The binder covers a largely hydrophobic patch of strands, edged by polar and charged loops, on the bacterial large ribosomal subunit protein bL21. The binder is a nanobody, which we follow through a ranked series of mutants. Every structure and outcome here is a computational prediction, with no assay behind it.

Target sequence: MAKFAIIKTGGKQYIVTPGMKLKIEKITPPKEGGLINFGEILAVGDNEEAKIEFGKPFLNGRKVSAELVSEGRGKKVTITRFHSKTRYHKKKGHRQPFSEVLIKDIA

Starting nanobody: QWQLVESGGGLVQAGGSLRLSCTASGFAVSDFAMGWYRQTAGNEREWVAFILRSGQTFYADSVKGRFTISRDNAKNTVYLQMNSLKPEDTAVYYCAAYDDRTGVLSWGQGTPVTVSS

Here is the predicted structure of the unmutated complex.
Amino acid sequence: MAKFAIIKTGGKQYIVTPGMKLKIEKITPPKEGGLINFGEILAVGDNEEAKIEFGKPFLNGRKVSAELVSEGRGKKVTITRFHSKTRYHKKKGHRQPFSEVLIKDIA
Amino acid sequence: QWQLVESGGGLVQAGGSLRLSCTASGFAVSDFAMGWYRQTAGNEREWVAFILRSGQTFYADSVKGRFTISRDNAKNTVYLQMNSLKPEDTAVYYCAAYDDRTGVLSWGQGTPVTVSS
Repeated sequence: MAKFAIIKTGGKQYIVTPGMKLKIEKITPPKEGGLINFGEILAVGDNEEAKIEFGKPFLNGRKVSAELVSEGRGKKVTITRFHSKTRYHKKKGHRQPFSEVLIKDIA
Repeated sequence: QWQLVESGGGLVQAGGSLRLSCTASGFAVSDFAMGWYRQTAGNEREWVAFILRSGQTFYADSVKGRFTISRDNAKNTVYLQMNSLKPEDTAVYYCAAYDDRTGVLSWGQGTPVTVSS
């Protein structure tokens, strides 16, 4: 299936296709293992027909659903900085919470 | 206020390459989803490629593996590298910026590309 969507979640845009796994900004998981439904759908398109329909800004009546696969925190990012006065090396750890989802359906 | 200016189009032999440029003014290309479209006479514009704010890219099947969209934030410019060009790629190519706050697409003036056999 050549369908794709552009969704907006957690302030970020993602291009998604059915069957795709992706990491997104952490979301509140659905109760009792229900599907995630993305409410902010910017576009739906077809790769094969080279067509894309944009919302204004969101498409009403379209659906993008997903399953929650896992949750966690991103890789620890180490930043090394040099201070000219002291020649000091400084390392900082940073981890961003995420949800990993499996895209199920784009309608 | 917002302006997109395409350049780099021209005449090229089949199998050749071109790089299109799209320079923005009035906004930063890194803040918007940016894309390339193309149009032949009498037809609707068709989507070719786009790049999200994150840097994620996506392509129409007809150009996948041959075209590459990229951006250079320091030059406020988006590129379309077109390799292995075919006569079917002949079109006017348009740069577009999509504002996900309003749903507005902004367009450049277009740059013509002709691929001869």

Numbering runs sequentially along each chain and follows no antibody scheme. Each swap is made on the template, the best nanobody so far.

## Mutant 1: D100I

Problem: Binder D100, in CDR3, forms a salt bridge with target K8, hydrogen-bonds to Q13 and rests against L42. True or false: D100I weakens predicted binding.

Solution: True, and greatly. The mutant has no reliable pose, so we can only infer that isoleucine leaves those polar partners unsatisfied.

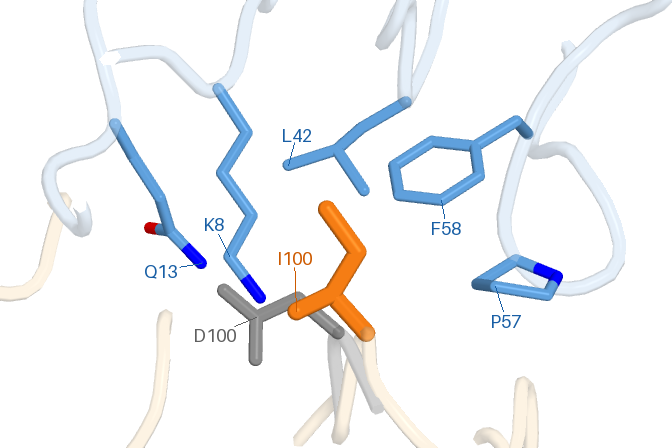
D100I laid onto the template's pose, with the old side chain gray, the new one orange, and target residues including K8, Q13 and L42 blue. In every panel, a dashed line is a polar contact in that particular model; the description keeps to bonds found in a majority of the models.

## Mutant 2: F58R

Problem: Binder F58, in CDR2, lies against target F4 and I15. Which way does predicted affinity move with F58R?

Solution: Upward, and this mutant becomes the template. Arginine keeps both contacts and hydrogen-bonds to target N47, which loses its contact with binder W47. The new bond may help, as may replacing a rigid ring with a more adaptable chain.

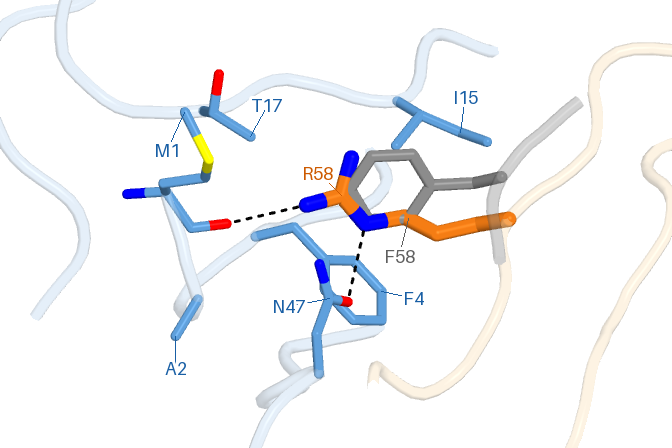
F58R beside target F4, I15 and N47.

## Mutant 3: G103H

Problem: Binder G103, in CDR3, grazes the target loop of G55, K56 and P57. Is modelled binding diminished in the G103H mutant?

Solution: Yes, severely, and no trustworthy pose emerges. There is probably little room for a side chain beside this loop.

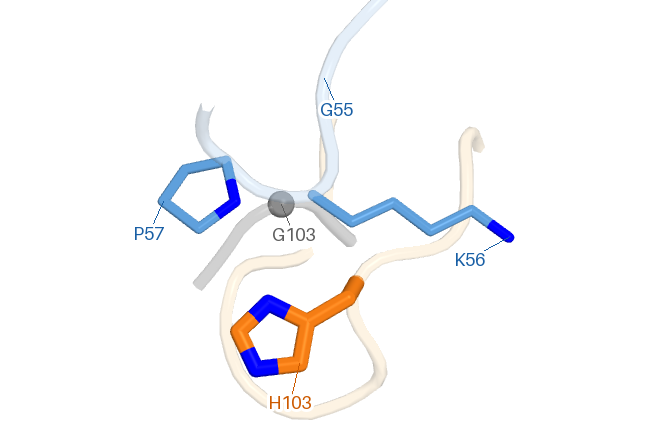
G103H laid onto the template's pose, near target G55, K56 and P57.

## Mutant 4: Y98L

Problem: Binder Y98, in CDR3, contacts target L42 and F54 and hydrogen-bonds to the backbone of G55 and P57. True or false: Y98L makes a weaker binder.

Solution: True; it is predicted to be far weaker. Leucine retains only the F54 contact. The likely cost is the loss of tyrosine's reach and its loop-binding hydroxyl.

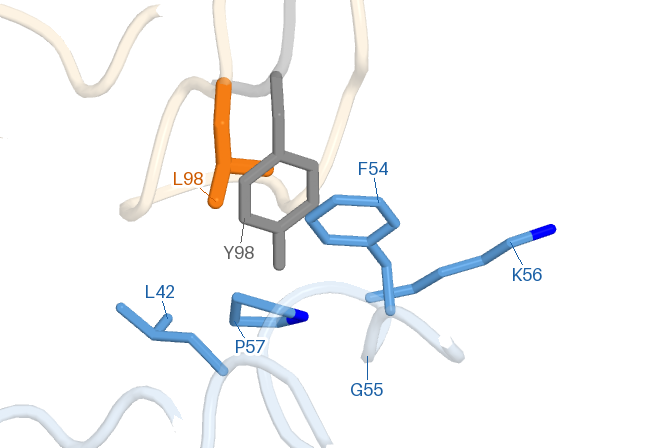
Y98L among target L42, F54, G55 and P57.

## Mutant 5: R58L

Problem: Binder R58 touches target F4 and I15 and hydrogen-bonds to N47. Where does R58L take the computed affinity?

Solution: Essentially nowhere, so arginine stays. Leucine touches target F4, I6 and I15, while binder F50 shifts from those residues to target F54. Binder Q56 and Y59 gain hydrogen bonds to target Q13 and N47, respectively. These gains may offset the losses.

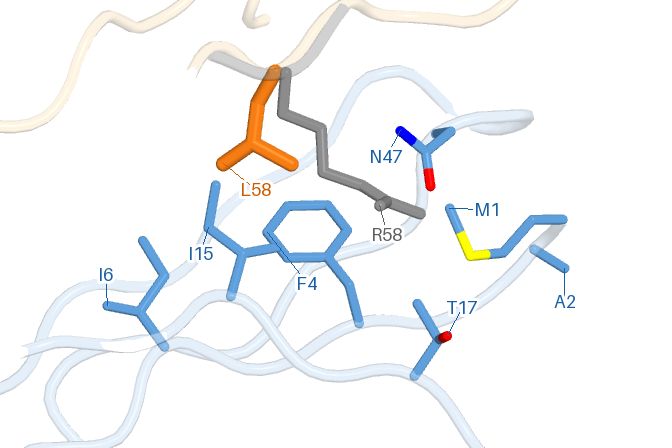
R58L beside target F4, I6, I15 and N47.

## Mutant 6: D100Y

Problem: Binder D100 still engages target K8, Q13 and L42. Does D100Y diminish binding?

Solution: No, predicted binding is about the same, and aspartate stays. Tyrosine gives up the salt bridge and hydrogen bond but leans on Q13 and L42. Packing by a long, polar-tipped side chain apparently compensates.

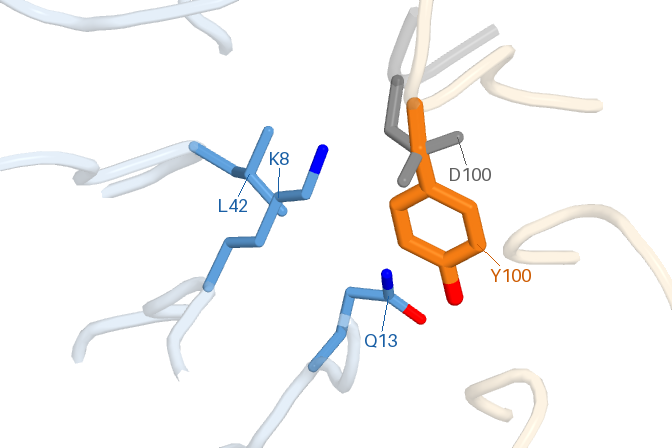
D100Y with target K8, Q13 and L42.

## Mutant 7: Q56S

Problem: Binder Q56, in CDR2, rests on target I15 and hydrogen-bonds to its backbone. True or false: Q56S weakens binding.

Solution: False; computed binding barely shifts, and glutamine stays. Serine only brushes I15, and the contacts do not explain why the lost bond costs so little.

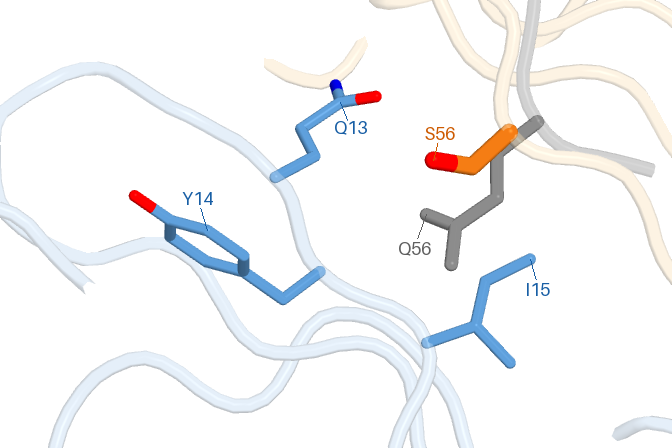
Q56S beside target Q13, Y14 and I15.

## Mutant 8: Y59K

Problem: Binder Y59, in CDR2, makes glancing contact with target N47. In which direction does Y59K move affinity?

Solution: Predicted affinity stays put, as does the template. Lysine also just skims N47, suggesting that this side chain contributes little.

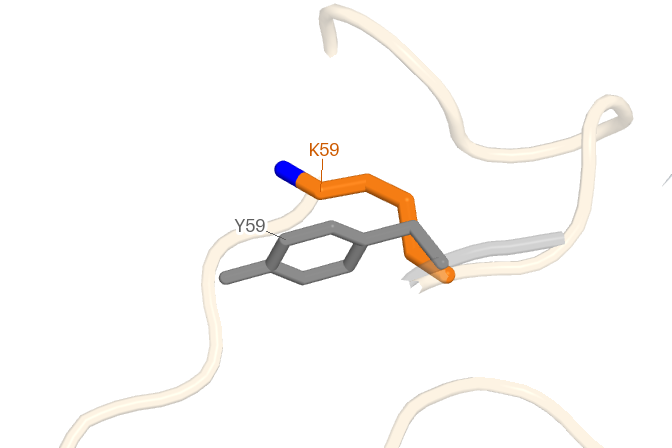
Y59K, with no target residue close enough to draw.

## Mutant 9: T57R

Problem: Binder T57, in CDR2, scarcely reaches target I15. Is binding diminished in the T57R mutant?

Solution: No, it is modelled as about equal, and threonine stays. Arginine gains no firmer hold on I15, probably because it points away from the target.

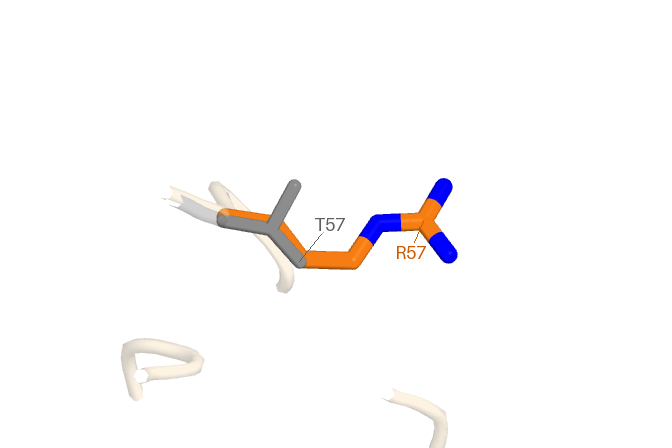
T57R, with no target residue near enough to appear.

## Mutant 10: G103Q

Problem: Binder G103 sits lightly against target G55, K56 and P57. True or false: G103Q makes a weaker binder.

Solution: True, by a wide predicted margin. Glutamine does press against the loop, but binder W47 loses target K51, and binder F50 trades target F4 and I15 for F54. As with histidine, added bulk or lost backbone freedom may spoil the fit.

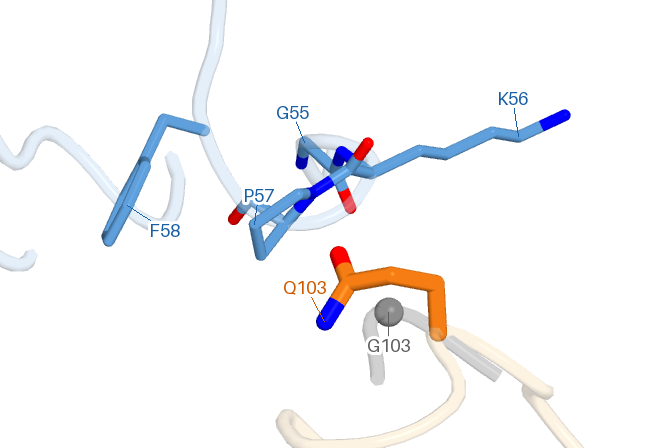
G103Q against target G55, K56 and P57.

## Mutant 11: R58I

Problem: Binder R58 spans target F4 and I15 and bonds to N47. Which way does affinity move with R58I?

Solution: Upward in the prediction, giving a new template. Isoleucine keeps F4 and I15, binder W47 and Y59 pick up target N47, and binder F50 shifts to target F54. Since leucine only matches arginine, isoleucine's branching near the backbone may matter more than hydrophobicity alone.

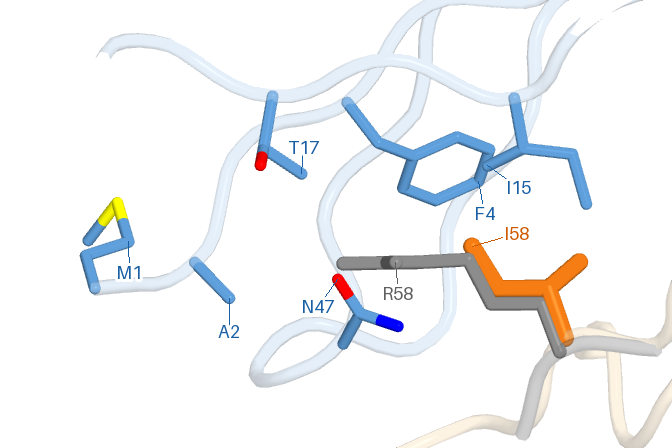
R58I beside target F4, I15 and N47.

## Mutant 12: A33I

Problem: Binder A33, in CDR1, has no consistent contact with the target. Does A33I diminish binding?

Solution: No, expected binding holds level, and alanine stays. Isoleucine reaches target Q13 and binder W47 bonds to the backbone of target K51, but binder A60 loses target A50. The changes may cancel.

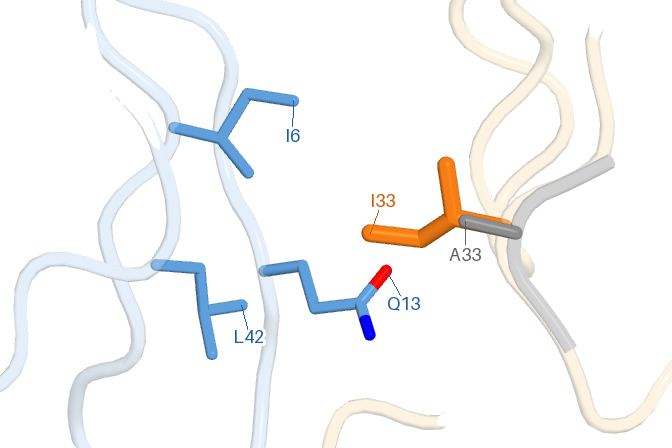
A33I near target I6, Q13 and L42.

## Mutant 13: D100S

Problem: Binder D100 pairs with target K8, bonds to Q13 and touches L42. True or false: D100S weakens binding.

Solution: True; predicted binding falls sharply. Serine keeps only L42. Aspartate and tyrosine both engage Q13, so serine is plausibly too short for the job.

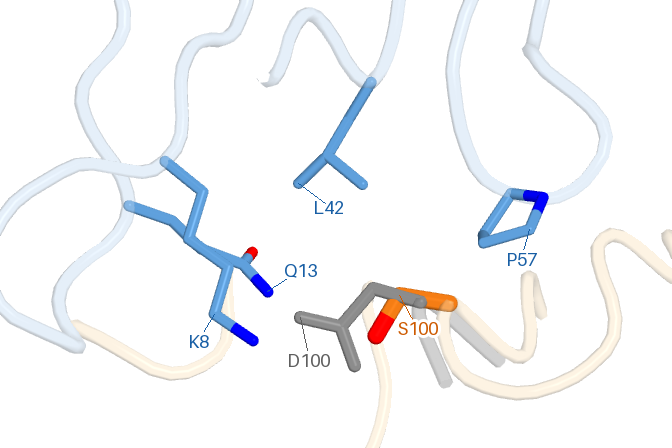
D100S with target K8, Q13, L42 and P57.

## Mutant 14: S54D

Problem: Binder S54, in CDR2, just brushes target Q13. Where does S54D take the computed affinity?

Solution: Upward, and the swap joins the template. Aspartate also hardly meets Q13, but binder R53 no longer sits close to the similarly positive target K8. The added negative charge may ease that repulsion.

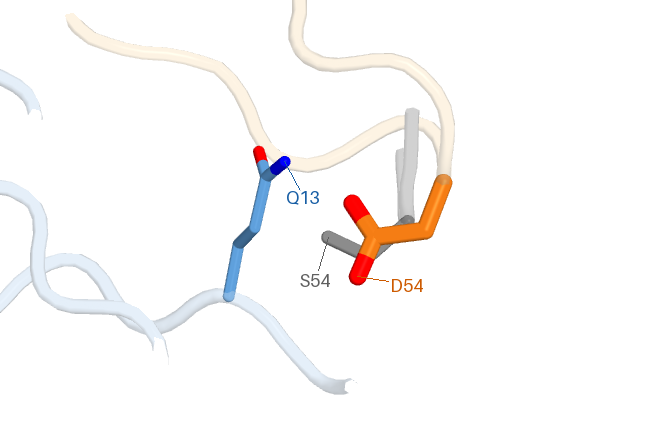
S54D near target Q13.

## Mutant 15: Y98Q

Problem: Binder Y98 now rests on target F54 and bonds to the backbone of G55 and P57. Is binding diminished in the Y98Q mutant?

Solution: Yes, modelled binding drops steeply, with no dependable pose. Taken with leucine's result, this suggests that the site needs an aromatic ring and a polar tip together.

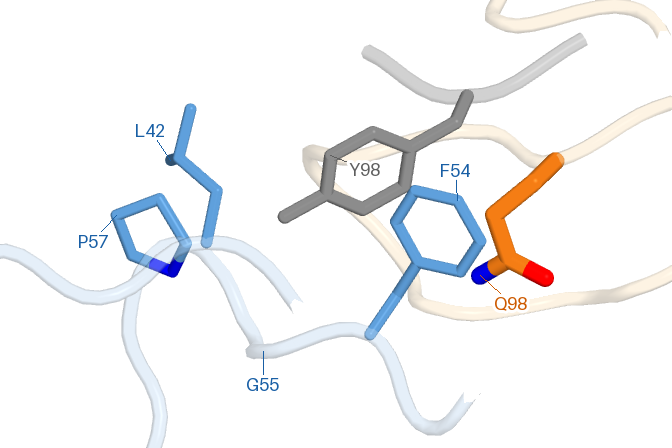
Y98Q laid onto the template's pose, among target L42, F54, G55 and P57.

## Mutant 16: A33I

Problem: With D54 in the template, binder A33 still lacks a steady target partner. True or false: A33I weakens binding here.

Solution: False; predicted binding hardly changes, and alanine stays. Isoleucine again meets target Q13, with the same trade elsewhere, and binder Y98 regains target L42. These contacts seem to bring little net benefit.

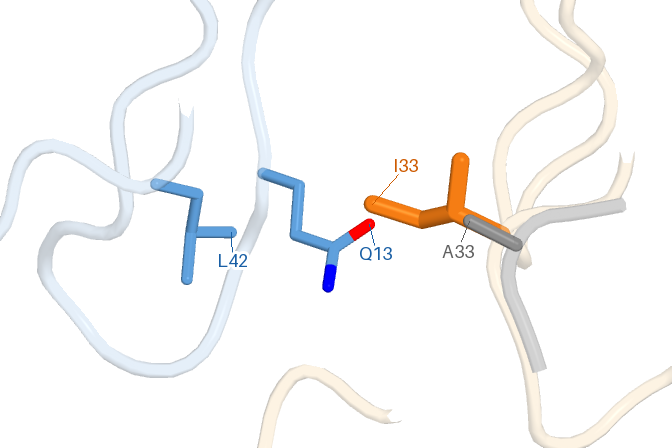
A33I near target Q13 and L42.

## Mutant 17: Q56S

Problem: Binder Q56 now hydrogen-bonds to the backbone of both target Q13 and I15. Which way does affinity move with Q56S?

Solution: Downward in the prediction, so glutamine stays. Serine loses those bonds and merely grazes I15. The same swap is neutral in mutant 7, so glutamine may matter more once it also holds Q13.

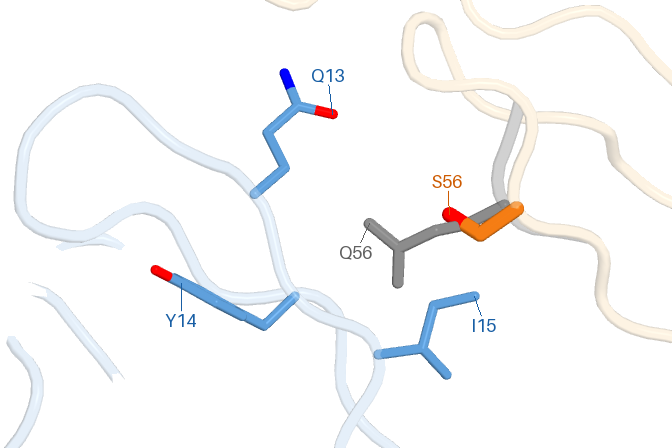
Q56S alongside target Q13, Y14 and I15.

## What this surface asks of a binder

The best design in the series carries S54D/F58I and is predicted to bind far better than the start, with a confidently modelled interface.

Final nanobody: QWQLVESGGGLVQAGGSLRLSCTASGFAVSDFAMGWYRQTAGNEREWVAFILRDGQTIYADSVKGRFTISRDNAKNTVYLQMNSLKPEDTAVYYCAAYDDRTGVLSWGQGTPVTVSS

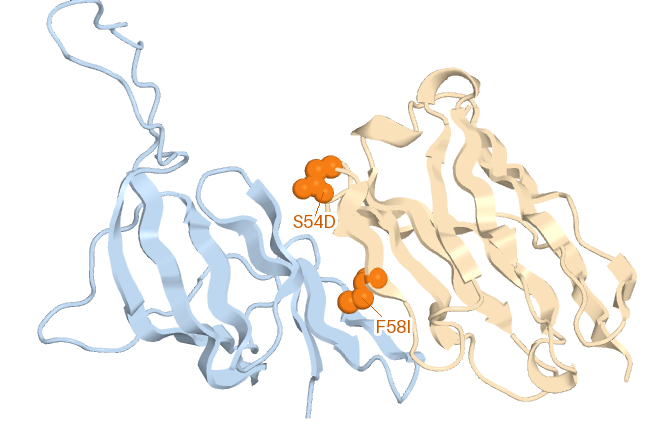
The whole final complex, with the target pale blue, the binder pale orange and the S54D/F58I side chains as orange spheres.

In CDR3, the predictions favor tyrosine at binder position 98, covering target F54 and bonding to the adjacent loop, and glycine at 103 beside that loop. Binder position 100 prefers a side chain that engages both target Q13 and L42, as aspartate and tyrosine do.

In CDR2, they favor isoleucine at 58 against target F4 and I15, glutamine at 56 along the target's backbone, and aspartate at 54. The swaps tried at binder positions 33, 57 and 59 make little difference. Framework residues, notably binder W47, cover target F4, N47, A50 and I52, although no swap tests them.

The predictions argue against bulk at binder position 103, leucine or glutamine at 98, isoleucine or serine at 100, and shortening Q56 once it bridges target Q13 and I15.